# Substitutions in a minibinder against Zobellella phosphohistidine phosphatase

The target is phosphohistidine phosphatase from Zobellella.

Target sequence: MTDHTTPKLLTLVRHAKSSWDDPALADVDRPLGERGRRDLPAMAAYATTRLPPPDLILCSPARRTRETALAFADALGCPEGRLQFEPDLYEASGRRILALLRRQPERIGHLLLVGHMPGLGELSRMLCGAPDDKFPTCAILHMRLGMLRWNGLQAGGGELLWYQTPRQQGLRHG

Starting minibinder: MAEDYTPEEIKALLLEILAIAKFLYAKTGDPVFSSAIFGIVEMMADVLEDWEELNKEIIKMYEYFKKLMEEVEEKEKKKQ

All structures and binding outcomes here are in silico predictions from a model of the interface, not measurements.

## Step 1: F38V

Binder F38, in helix 2, rests against target loop residues Y90, E91 and H116. Replacing it with valine is predicted to be neutral, so the starting sequence remains the working design. V38 still meets Y90 and E91 but no longer reaches H116. Binder S35 gains a hydrogen bond to the backbone of target D27, which may offset the loss of the ring.

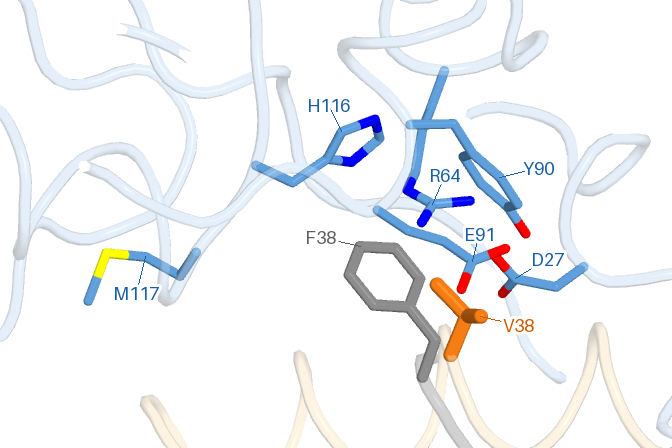
F38V, with the old side chain in gray, the new one in orange, and target residues including Y90, E91 and H116 in blue. Each close-up shows one of several predicted models, with close polar atoms joined by dashes; a bond that most other predictions lack is treated as absent in the text.

## Step 2: A36L

Leucine replaces binder A36, which only grazes target W20 and D27. Predicted affinity decreases, and alanine stays. L36 settles against W20, but binder I40 loses its own contact with that tryptophan. The larger side chain seems to displace existing packing instead of adding to it.

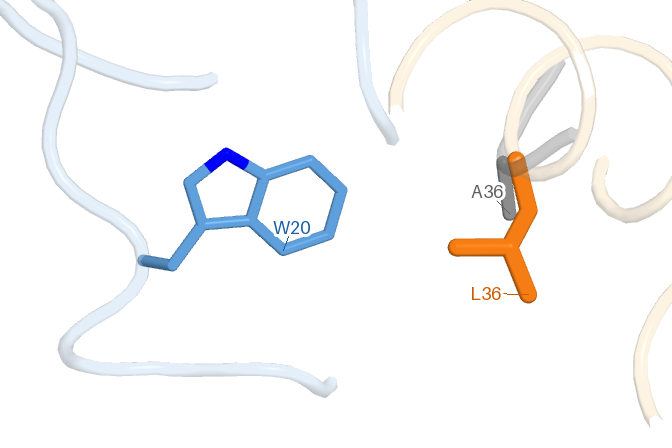
A36L beside target W20.

## Step 3: K56N

Binder K56, in marginal contact with target E34, becomes asparagine. This is predicted to weaken binding greatly and is not kept. N56 has no consistent partner on the target, and other contacts lapse, including binder D50 against target K17 and the hydrogen bond from binder K60 to the backbone of target D21. Losing a positive charge near E34 may contribute, but the lysine's faint contact does not explain so large an effect.

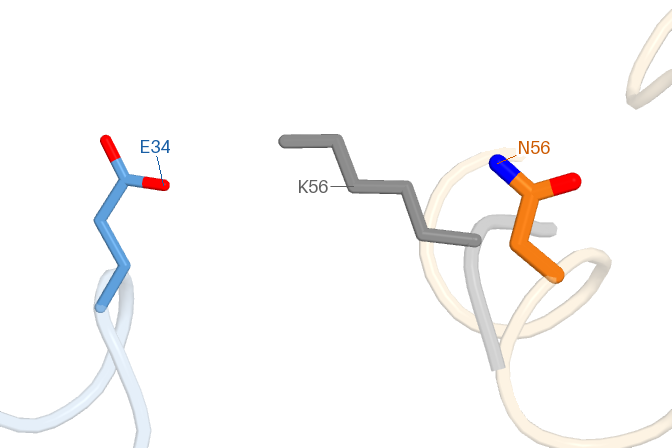
K56N with target E34.

## Step 4: A45Y

Tyrosine takes the place of binder A45, whose methyl group touches target M117. The substitution is expected to enhance affinity, and A45Y enters the working design. Y45 keeps the M117 contact and extends to target P118, while binder E42 adds packing against target R14. A flat ring suits the nonpolar surfaces of methionine and proline, and covering both probably outweighs the contacts lost at binder E49 and D50.

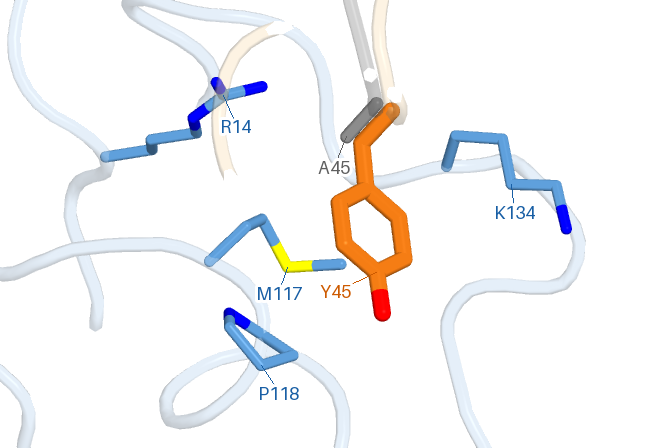
A45Y with target R14, M117, P118 and K134.

## Step 5: F38D

Aspartate replaces the binder's F38 ring, which lies against target Y90, E91 and H116. The change is predicted to be deleterious, so phenylalanine remains. D38 contacts only E91, and binder E42 now also sits near that acidic residue. Reduced packing and crowded negative charges are plausible causes.

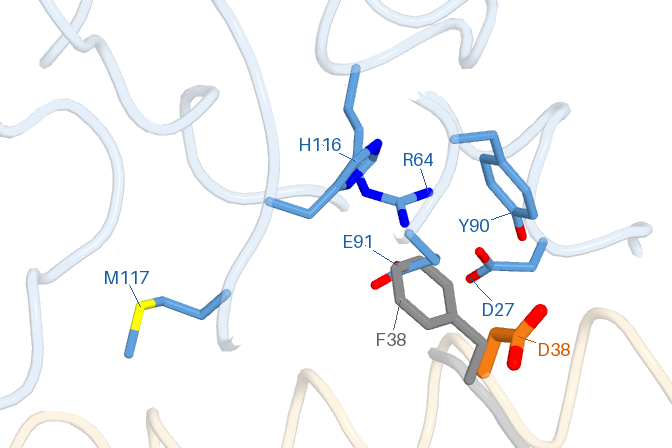
F38D among target residues including Y90, E91 and H116.

## Step 6: Y45L

Binder Y45, which spans target M117 and P118, is changed to leucine. Predicted affinity decreases sharply, and the working design keeps its tyrosine. L45 touches M117 alone, and binder E42 loses its hydrogen bond to target H116. Hydrophobic character is apparently insufficient here without the reach or flat shape of the ring.

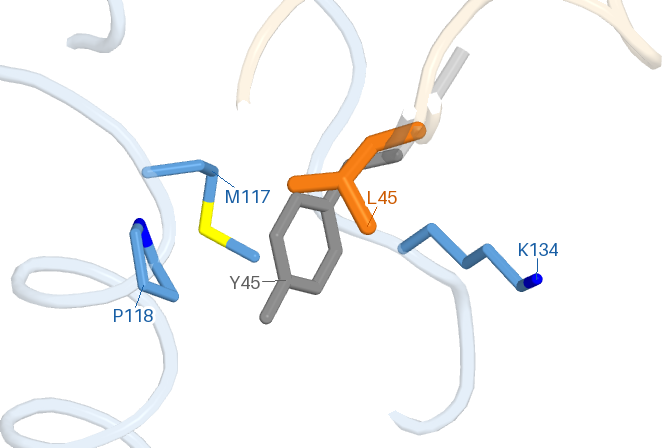
Y45L beside target M117, P118 and K134.

## Step 7: Y45R

This step puts arginine in place of binder Y45, over target M117 and P118. It is expected to reduce affinity and is set aside. R45 reaches both residues, although the hydrogen bond from binder E42 to target H116 disappears. Length may preserve part of the packing, but a flexible, charged chain probably matches this nonpolar patch less well than an aromatic ring.

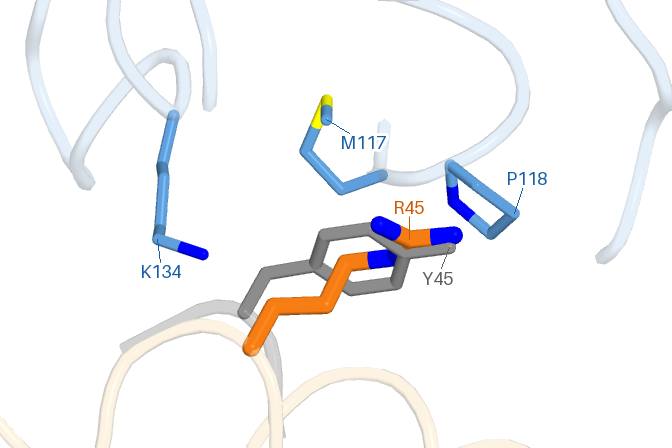
Y45R with target M117, P118 and K134.

## Step 8: M61N

Binder M61, which leans on target W20, becomes asparagine. The substitution is predicted to strengthen binding, making A45Y/M61N the working design. N61 forms a hydrogen bond to the backbone of W20 and contacts target P23. Elsewhere, binder E49 regains a salt bridge with target R172, and binder D50 again meets target K17. Loops often leave backbone groups available for pairing, so a short amide may hold this one more precisely than methionine can.

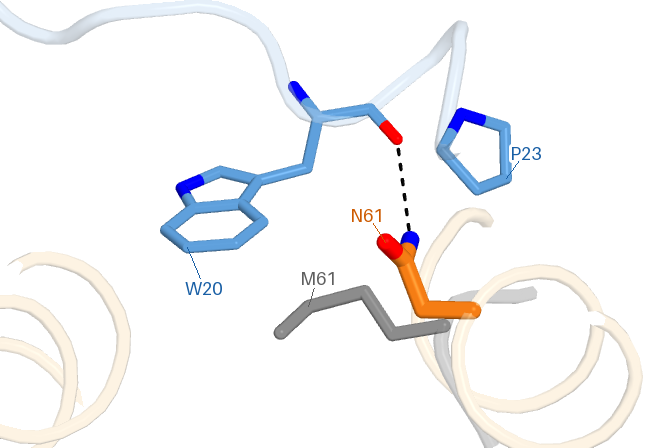
M61N next to target W20 and P23.

## Step 9: M43Y

Tyrosine is substituted for binder M43, another neighbor of target W20. A large decrease in predicted affinity follows, and methionine is retained. Y43 still touches W20, while the backbone hydrogen bond from binder E49 to target R35 is lost. A rigid ring might fit less readily than methionine, though the contacts alone do not account for the size of the drop.

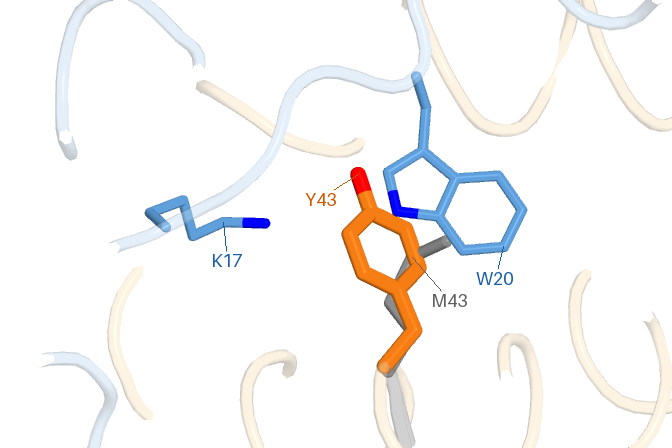
M43Y with target K17 and W20.

## Step 10: K60Q

Binder K60 donates a hydrogen bond to the backbone of target D21 and lies along target P23. Glutamine at this position is predicted to weaken binding, so K60 stays. Q60 only brushes those residues. The shorter, uncharged side chain likely cannot engage the loop as lysine does.

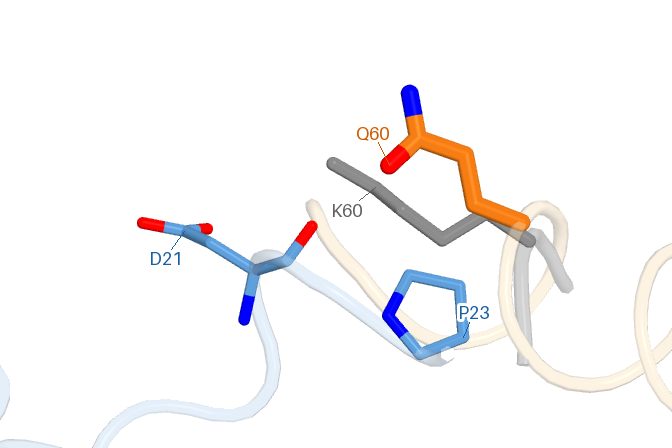
K60Q near target D21 and P23.

## Step 11: Y45N

Asparagine replaces binder Y45 at its contact with target M117 and P118. This is predicted to be strongly deleterious and is not carried forward. N45 keeps only M117. Leucine also misses P118 and fares similarly, whereas arginine reaches it and costs less, which suggests that covering the proline is an important part of what tyrosine contributes.

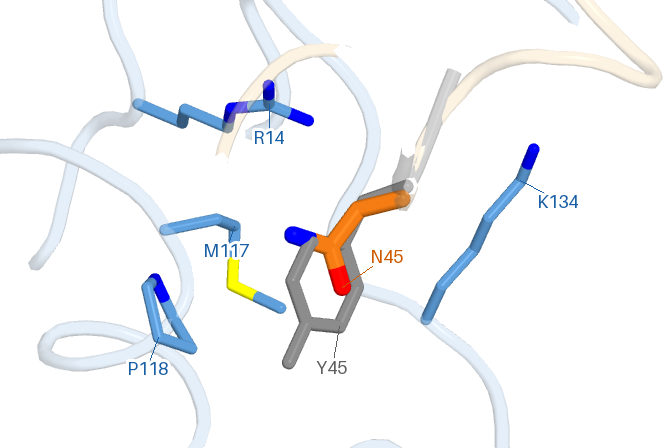
Y45N with target R14, M117, P118 and K134.

## Step 12: F38K

Lysine is placed at binder position 38, where phenylalanine meets target Y90, E91 and H116. Predicted affinity decreases steeply, leaving the working design unchanged. K38 forms a salt bridge with E91 but gives up Y90 and H116, and binder E49 loses its salt bridge to target R172. The new charge pair seems a poor exchange for the ring's broader packing.

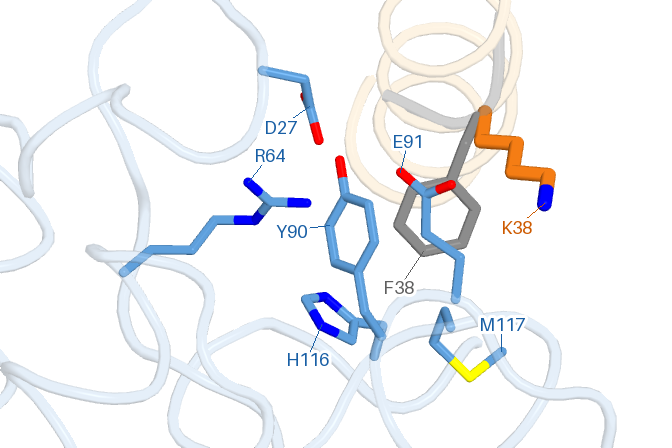
F38K with target residues including R64, Y90, E91 and H116.

## Step 13: F38Q

Binder F38 is exchanged for glutamine, putting a neutral amide where the ring contacts target Y90, E91 and H116. The substitution is expected to reduce affinity substantially and is dropped. Q38 touches only E91, and binder E42 no longer packs against target R14. With acidic, basic and neutral polar residues all disfavored, lost packing is a likelier common cause than any particular charge.

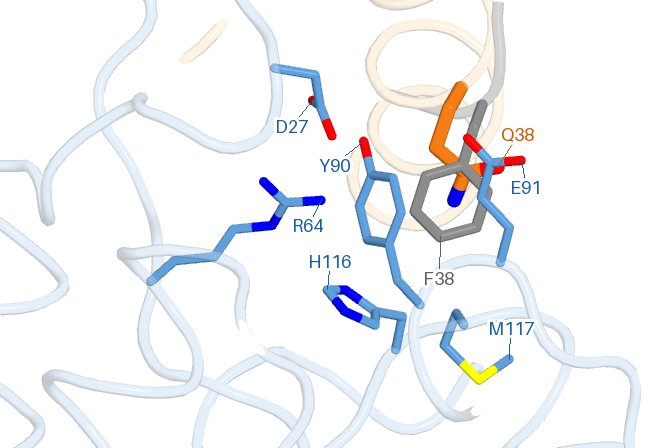
F38Q with target residues including D27, Y90, E91 and H116.

## Step 14: F38V

Valine again replaces binder F38 beside target Y90, E91 and H116, now in the A45Y/M61N background. Here it is predicted to weaken binding greatly, and F38 is kept. As in step 1, V38 holds Y90 and E91, misses H116, and is accompanied by a hydrogen bond from binder S35 to the backbone of target D27. These local contacts do not explain the different outcomes. A substitution tolerated in one design may be costly once other positions have changed.

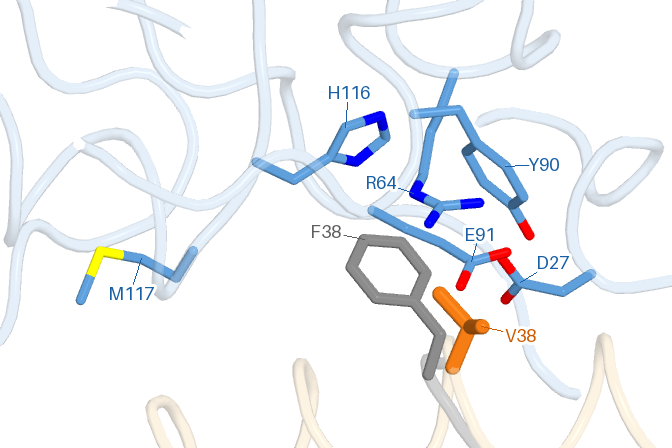
F38V with target residues including D27, Y90, E91 and H116.

## Step 15: F38Y

Tyrosine adds a hydroxyl to the binder's F38 ring, which sits among target Y90, E91 and H116. The change is predicted to be highly deleterious and is not adopted. Y38 retains contact with E91 only. The hydroxyl may lack room or a suitable partner and so shift the ring, implying that aromatic character alone does not satisfy this site.

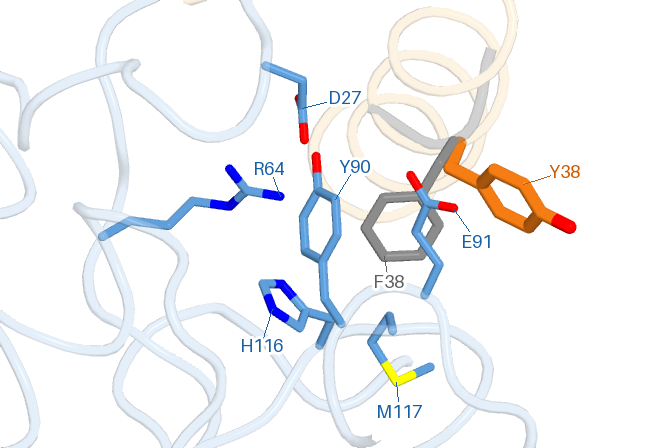
F38Y with target residues including Y90, E91, H116 and M117.

## Step 16: E42V

Valine replaces binder E42, which forms salt bridges with target R14 and R64 and hydrogen bonds with target H15, H116 and the backbone of M117. Predicted affinity decreases drastically, so glutamate stays. The variant cannot be placed reliably on the target, leaving its contacts unknown. Valine's side chain offers neither charge nor hydrogen bonding, and the substitution probably removes a central anchor.

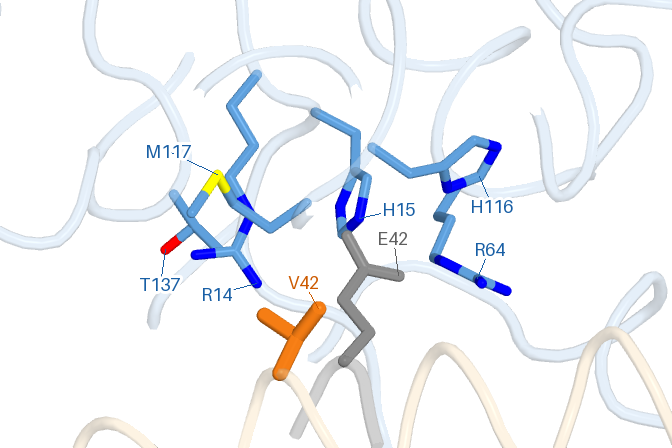
E42V laid onto the earlier design's pose, with target R14, H15, R64, H116, M117 and T137.

## Step 17: E53D

Binder E53, which forms a salt bridge with target R35, is shortened to aspartate. Predicted affinity is essentially unchanged, and the working design keeps E53. D53 makes the same salt bridge, suggesting that the flexible arginine can accommodate either length of acid.

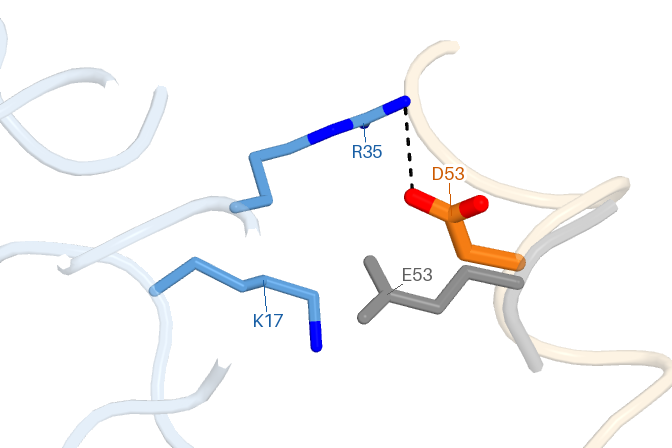
E53D near target K17 and R35.

## Step 18: D50W

Tryptophan is introduced at binder D50, which lies against target K17 and pairs with the charge of target R35. This is expected to reduce affinity severely, and aspartate is retained. No dependable bound arrangement emerges, so no contacts can be assigned to W50. Both the lost negative charge and the added bulk could be at fault in this basic patch.

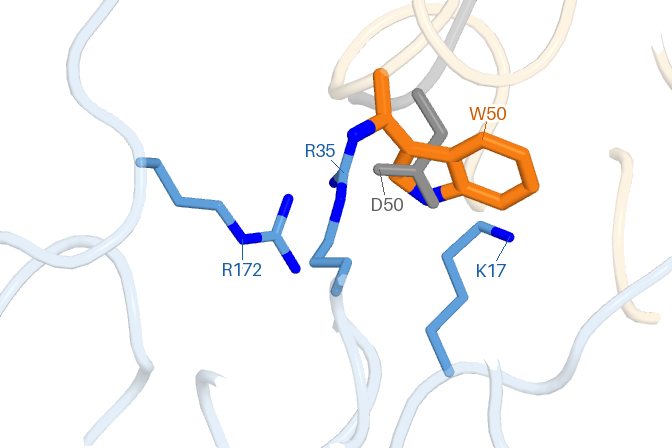
D50W with target K17, R35 and R172.

## The resulting design

The best design overall is A45Y/M61N, which is predicted to bind more strongly than the starting minibinder.

Final sequence: MAEDYTPEEIKALLLEILAIAKFLYAKTGDPVFSSAIFGIVEMMYDVLEDWEELNKEIIKNYEYFKKLMEEVEEKEKKKQ

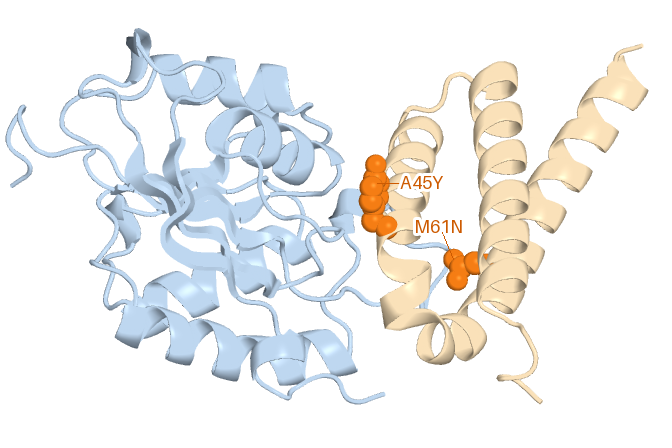
The whole final complex, with the target in pale blue, the binder in pale orange, and the A45Y/M61N side chains as orange spheres.

## What this target wants from a binder

The predictions favor acidic side chains along binder helix 2, facing the target's basic residues. Binder E42 appears central, engaging target R14, H15, R64 and H116. Around it, binder D46 pairs with target R14, binder E49 with target R167 and R172, and binder D50 and E53 with target R35. Either acid serves at position 53, while valine at 42 and tryptophan at 50 are strongly disfavored.

On either side of E42, the predictions favor particular rings. Phenylalanine at binder position 38 is the only residue tried there that reaches target H116 as well as Y90 and E91. Polar replacements and tyrosine are best avoided, and valine is tolerated only in the starting background. At binder position 45, tyrosine covers target M117 and P118 and is preferred to alanine, leucine, asparagine and arginine.

Along the target loop from W20 to P23, the predictions favor hydrogen bonds to the backbone from binder K60 and N61. They disfavor extra bulk against W20, as with leucine at binder position 36 or tyrosine at 43. They also favor keeping binder K56 over asparagine, although it makes little direct contact.